Substitutions in a minibinder against a Vibrio diguanylate cyclase domain

The target is a diguanylate cyclase domain-containing protein from Vibrio.

Target sequence: KVLVMFIDLDHFKQINDSMGHFVGDEILKLSAQRLYQVARKTDLLARIGGDEFLLVIPDLPDNDTAKRVASSVLSAFNDPFVWNNHEFFLSSSVGMSVFPDDGDNAEQLLACADMAMYRAKQEGRDGCCFYNHNMN

Starting minibinder: MFEELAGLLDIVLENRGSVSRRNARRILNIVVRAKREGQIDRVKELRAEYNVRRVVREAAEEAEAAQ

The predicted pose of the binder on its target:
């Protein structure tokens, strides 16, 4: 199966508003570095827009593996970010969809992952959700 | 489809790992098609090659910044 994961940095706009875009850009760079430690060399990790990342696992063996990767993604933000001797604490909200279970093409899979990510935000952020049909 | 994927990954590398939503959709559609057609190992090979190139580029950039 293929796992599609959206990762959104919680409250990132507030960092840009309070600390400026230069600090925000450094936080994004550091976030990507942490996420590359979670991703395998065959996985796709890319940044989409200002504060979202896409992680694609092209050969997902089972949903337990998806849960372990999601837990690792969330845990990557447990350590504070440091800038000019100031510590910043960030968390992420993660939404997941699975090919073929949740769609037949990229548009469907991305939409499902996006809805799951929105659900994770509604449930208190700093967490992950799989898509399910109840989210419509 | 794999020539297109390699080109899209080149664009991602040139943009320091950033991708447009349009190109993310194009990449993911290729991954899905390759999985459906039993060709996912070719996707994994291209991704591994991309990742090596990314690491080399990042190491070169760090070396330049230290000078």
């Amino acid at each position: 199966k293929v796992l599609v994961m959206f990762i959104d940095l919680d409250h990132f706009k507030q960092i840009n508003d309070s600390m400026g875009h230069f600090v925000g850009d450094e936080i994004l760079k550091l976030s990507a570095q942490r996420l590359y430690q979670v991703a395998r060399k065959t996985d796709l990790l890319a940044r989409i827009g200002g504060d979202e990342f896409l992680l694609v696992i092209p050969d997902l063996p089972d949903n337990d593996t998806a849960k372990r990767v999601a837990s690792s993604v969330l845990s990557a933000f447990n350590d504070p970010f440091v800038w000019n001797n100031h510590e910043f604490f960030l968390s992420s909200s993660v939404g997941m969809s699975v090919f073929p279970d949740d769609g037949d093409n990229a548009e469907q899979l991305l939409a499902c992952a996006d809805m799951a990510m929105y659900r994770a935000k509604q449930e208190g952020r700093d967490g992950c959700c799989f898509y399910n049909h109840n989210m419509n | 489809m794999f020539e297109e994927l390699a080109g899209l990954l080149d664009i991602v590398l040139e943009n320091r790992g950033s991708v447009s939503r349009r190109n993310a959709r194009r990449i993911l559609n290729i991954v899905v098609r390759a999985k459906r057609e039993g060709q996912i190992d070719r996707v994994k090979e291209l991704r591994a090659e991309y990742n090596v190139r990314r690491v080399v580029r990042e190491a070169a950039e760090e070396a330049e910044a230290a000078q």

All structures and binding outcomes here are predictions from computed models, not measurements.

The first mutant was L28Q, in the binder's second helix, where the leucine lay against the target's V4, V56, A106 and L110. It was predicted to weaken the interaction relative to the template, the best design so far. Glutamine kept only V4 and A106, and its polar amide probably suited this greasy patch poorly.

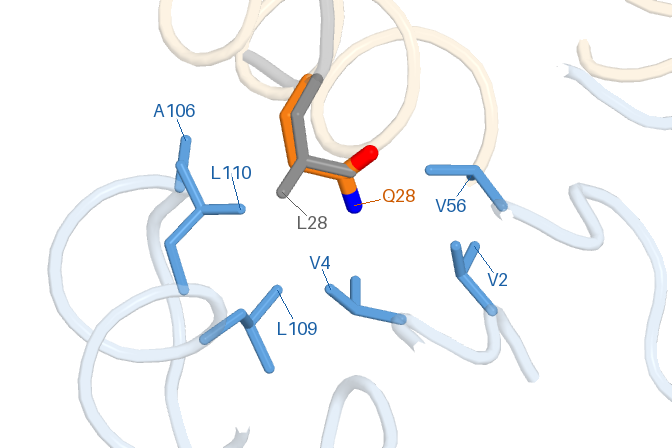
L28Q near the target's V4, V56, A106 and L110, with the old side chain gray, the new one orange and target residues blue. The close-ups each come from a single predicted structure, whose polar contacts are dashed; the text follows the consensus of the predictions, so the two can differ.

R33Q changed a second-helix arginine with no steady target contact. The modelled grip was about the same as before. Glutamine made no lasting contact either, and the template stayed.

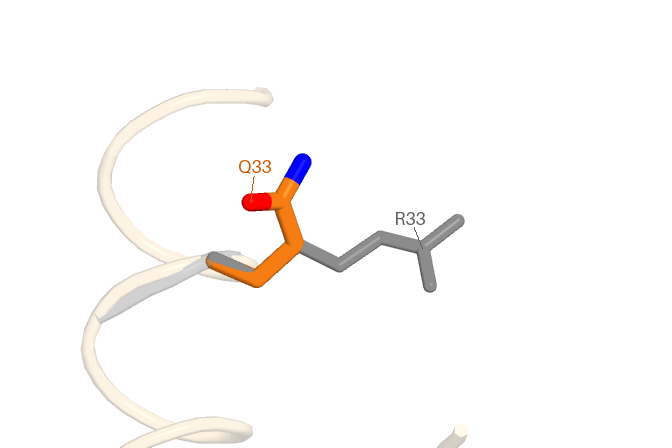
R33Q, with no target residue close enough to draw.

Next came R21Q, R25Y, V43A and R54M together. The binder's R21 formed a salt bridge with the target's E52, R25 rested on E107 and L110, V43 grazed P58, and R54 lay on Y36. Estimated affinity was far below the template's. Y25 kept its neighbours, but Q21 and A43 had no steady contact and M54 only brushed Y36. Removing positive charge beside two target glutamates may have contributed.

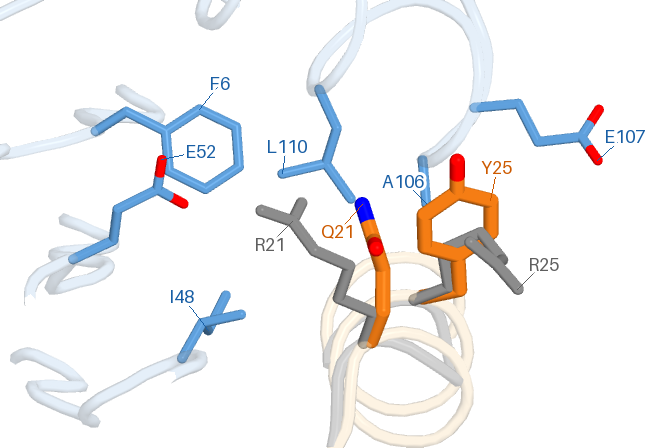
R25Y and R21Q near the target's I48, E52, E107 and L110.

Another mutant combined A24I, R36E, I40M and N51Q. Binder A24 skimmed the target's I48 and L54, R36 touched F99 and hydrogen-bonded to the D104 backbone, I40 met P58, and N51 met K41. The set was predicted to weaken binding. I24 packed more closely and Q51 bonded to the target's D43 backbone, but E36 lost the D104 bond, possibly outweighing those gains.

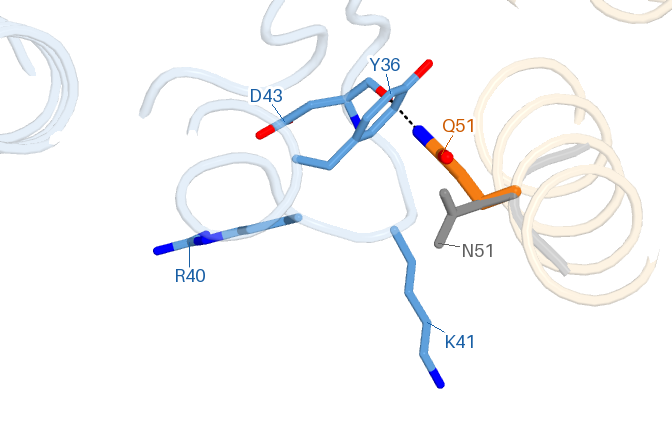
N51Q near the target's Y36, R40, K41 and D43.

S18Q, A24W, K35W and Y50F followed. Binder S18, in a loop, hydrogen-bonded to the target's R47, while A24 and Y50 made only glancing contacts. K35 lay along the target's K1, V2 and F99 and paired with D59. The predicted grip was looser. Q18 kept its bond and W24 reached a broad hydrophobic patch, but F50 lost contact and W35 gave up the salt bridge. Lost charge pairing or crowding could be responsible.

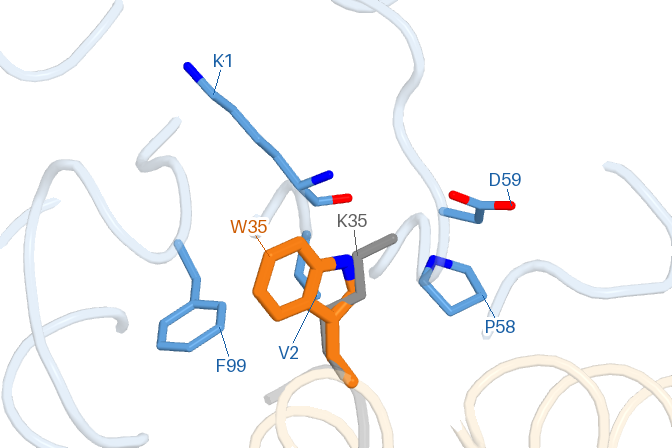
K35W near the target's K1, V2, D59 and F99.

V12M replaced a first-helix valine that had no stable target contact. Estimated affinity stayed close to the template's, and the substitution was not kept. Methionine reached the target's A46, but binder V19 came away from A46 and I48, perhaps an even trade.

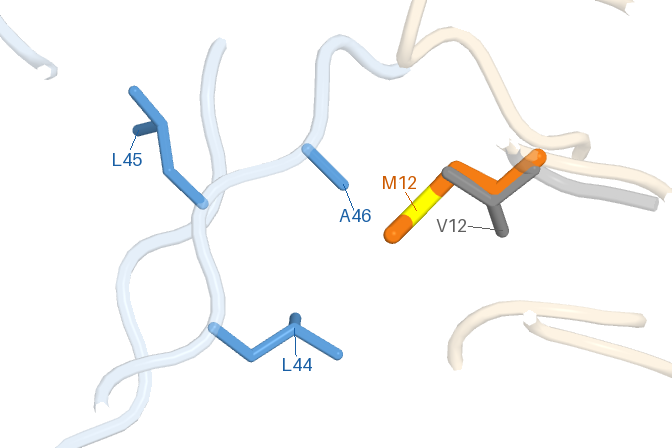
V12M near the target's L44, L45 and A46.

The next mutant carried V32L and, in the third helix, R47E, Y50L and R54Y. Binder V32 touched the target's F99, R47 lay on T42 and L44 and bonded to the D43 backbone, Y50 grazed Y36, and R54 rested on it. The combination was predicted to strengthen the interaction and became the template. L32 added the target's V2, N105 and L109, E47 bonded to the L44 backbone, L50 brushed L44, and Y54 stayed on Y36. Fuller packing by L32 is a plausible reason, though no substitution was tested alone.

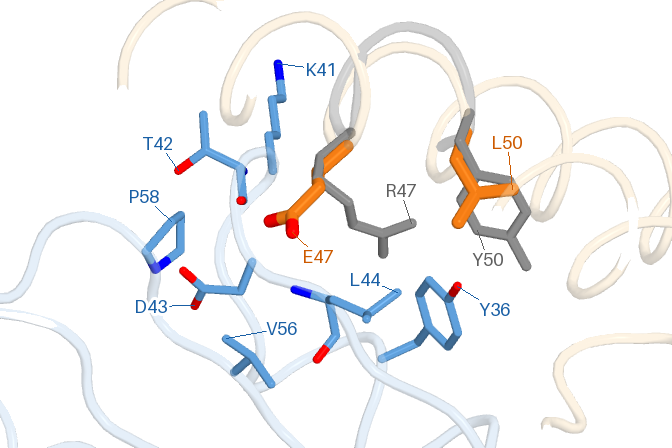
R47E and Y50L near the target's Y36, T42, D43 and L44.

K35W was then paired with V43F, changing the lysine that bridged to the target's D59 and a valine at the fringe of P58. The modelled grip was much looser. W35 added the target's P100 and F43 settled on P58, but the salt bridge vanished and binder E47 left L44. The two large rings may have disturbed the fit.

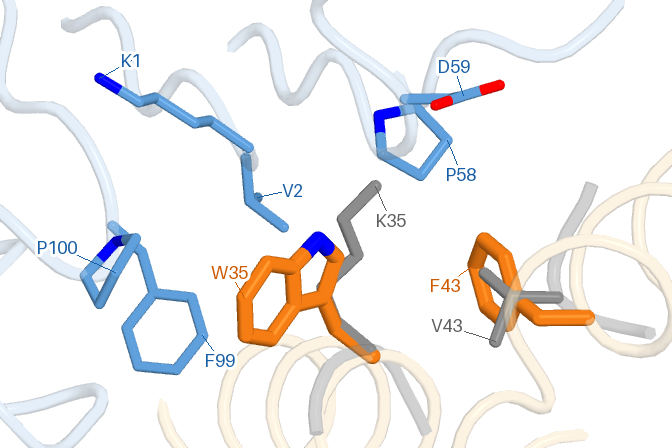
K35W and V43F near the target's P58, D59, F99 and P100.

L32F and R36P altered two binder residues flanking the target's F99, with R36 also bonding to the D104 backbone. Estimated affinity fell sharply, and no reliable bound arrangement emerged. Proline tends to break helices and phenylalanine may have been too bulky, but their effects could not be separated.

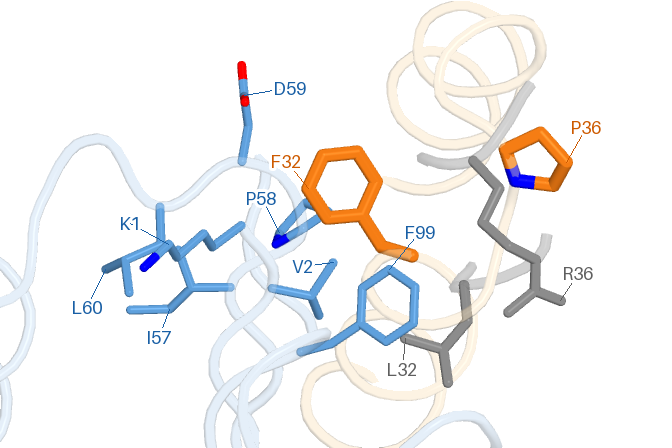
L32F and R36P, laid onto the earlier design's pose, near the target's V2, P58 and F99.

L28F returned to the leucine on the target's V4, V56, A106 and L110. It was predicted to weaken binding. The ring kept those neighbours and added V2 and L109, so the contacts do not explain the loss. Together with L28Q, this suggested that shape mattered here as well as hydrophobicity.

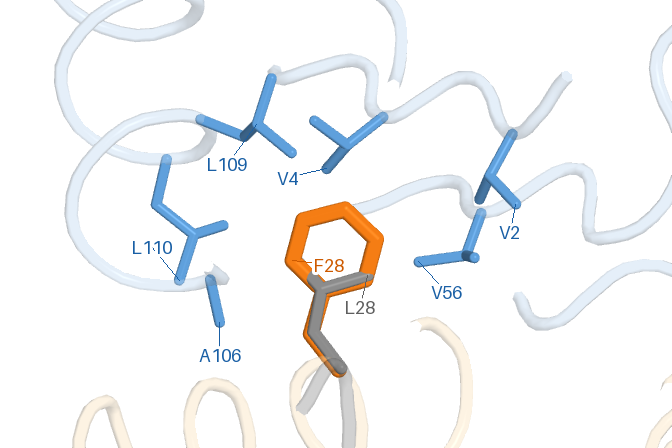
L28F near the target's V2, V4, V56, A106, L109 and L110.

K35G removed the side chain that spanned the target's K1, V2 and F99 and paired with D59. The predicted grip loosened. Glycine held none of these contacts and may also have destabilized the helix. Like both tryptophan mutants, it lacked the D59 salt bridge, hinting that the charge was useful.

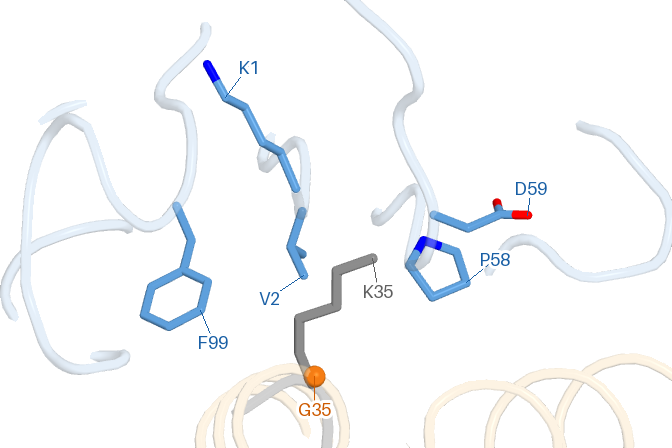
K35G near the target's K1, V2, D59 and F99.

R25K and L28A shortened the arginine on the target's E107 and L110 and the leucine in the adjoining hydrophobic patch. Affinity was estimated to be lower than the template's. K25 retained only L110 and A28 only A106, probably leaving the patch underfilled.

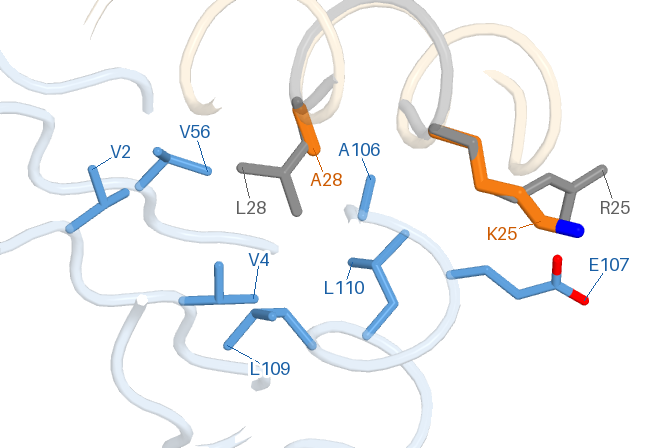
L28A and R25K near the target's V4, V56, A106, E107 and L110.

E47F replaced the binder glutamate that touched the target's D43 and L44 and bonded to the L44 backbone. It was predicted to strengthen the interaction and was carried forward. Phenylalanine gave up that bond but spread across T42, D43, L44 and P58, while binder I27 also met L44. Covering this surface with a ring, and removing an acid beside the target's D43, probably both helped.

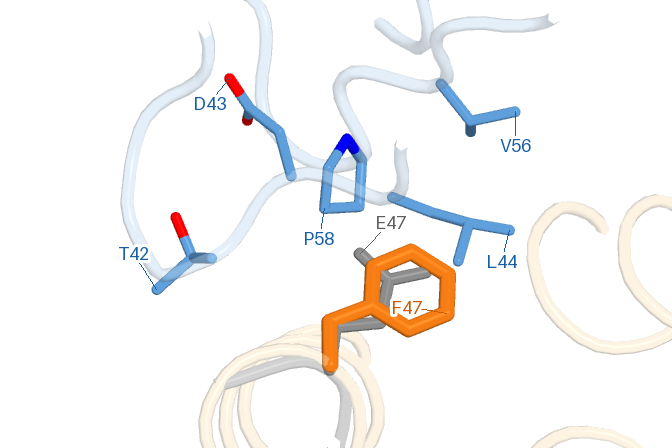
E47F near the target's T42, D43, L44 and P58.

V12M was tried on this new template, where the valine just brushed the target's A46. The modelled grip was looser. Methionine packed against L44 and A46, but binder I27 lost L44, so the two side chains may have competed for it.

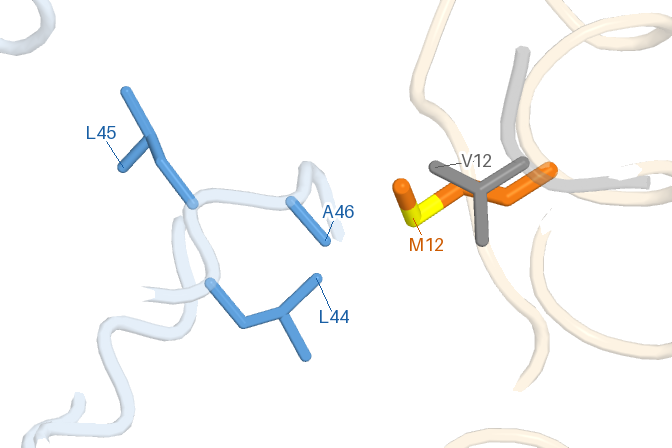
V12M near the target's L44, L45 and A46.

V31A, L32M, F47D and A48I came together. Binder V31 touched the target's V2 and P58, L32 and F47 filled the sites around F99 and L44, and A48 shared a backbone hydrogen bond with K41. Estimated affinity was far lower, and the model could not place the binder with confidence. Trimming hydrophobic anchors and putting an acid back near the target's D43 were possible causes.

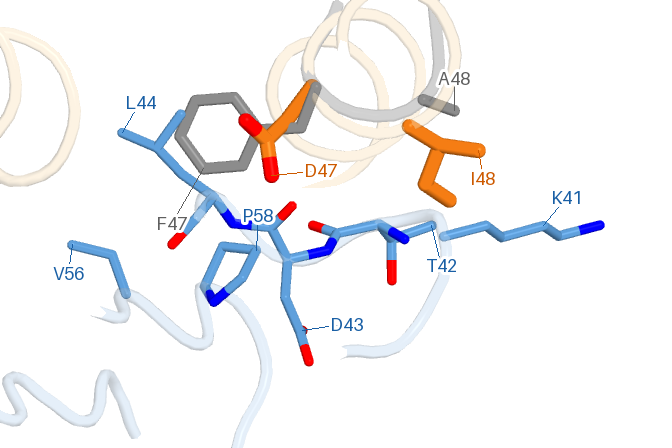
F47D and A48I, laid onto the earlier design's pose, near the target's K41, T42, D43 and L44.

V12M was next combined with L50Y, changing binder residues that only skimmed the target's A46 and L44, respectively. The pair was predicted to strengthen binding and became the template. M12, the restored Y50 and binder L9 all packed on the target's L44, with M12 also on A46. Since V12M alone had scored worse on the same template, tyrosine made the difference, perhaps by completing this cluster. L50Y was not tested without the methionine.

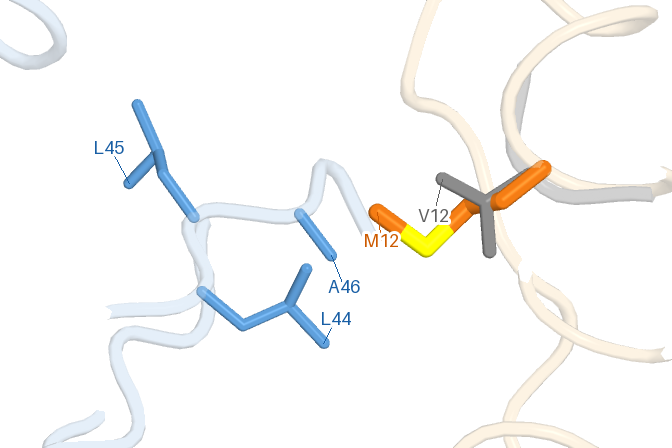
V12M near the target's L44, L45 and A46.

Another mutant combined R21Q, I27R, R36Q and K44E. Binder R21 and K44 formed salt bridges with the target's E52 and D59, I27 lay on L44, and R36 touched F99 and bonded to the D104 backbone. The predicted grip was far looser, with no dependable pose. The set removed both salt-bridging residues and introduced charge at a hydrophobic contact, any of which could have hurt.

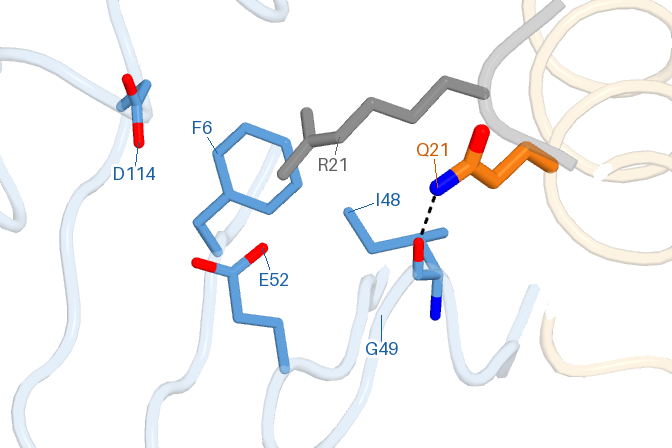
R21Q near the target's I48, E52 and D114.

The best design overall was the V12M and L50Y mutant, predicted to bind far better than the starting minibinder. Its net substitutions were V12M, V32L, R47F and R54Y.

Final minibinder: MFEELAGLLDIMLENRGSVSRRNARRILNIVLRAKREGQIDRVKELFAEYNVRYVVREAAEEAEAAQ

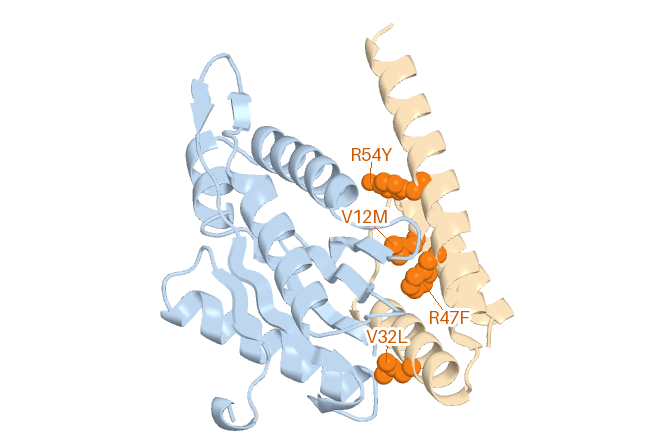
The final complex, with the target pale blue, the binder pale orange and side chains that differ from the start as orange spheres.

For this target, the predictions favor well-fitted hydrophobic side chains. Binder position 28 prefers leucine against the target's V4, V56, A106 and L110, with V31 and L32 extending the packing toward V2 and F99. Phenylalanine suits position 47, between the target's T42, L44 and P58. M12 is favored only alongside Y50, with both meeting the target's L44, and Y54 rests on the target's Y36.

The models also favor keeping the polar contacts: the binder's loop at 17 to 19 bonded to the target's R47, R21 paired with E52, K35 and K44 paired with D59, and R36 bonded to the D104 backbone. Of these, only K35 was tested alone. The changes to avoid are polar, smaller or bulkier residues at 28, loss of the lysine at 35, and probably proline at 36 or an acid at 47. Extra bulk that merely touches more of the target did not reliably improve predicted binding.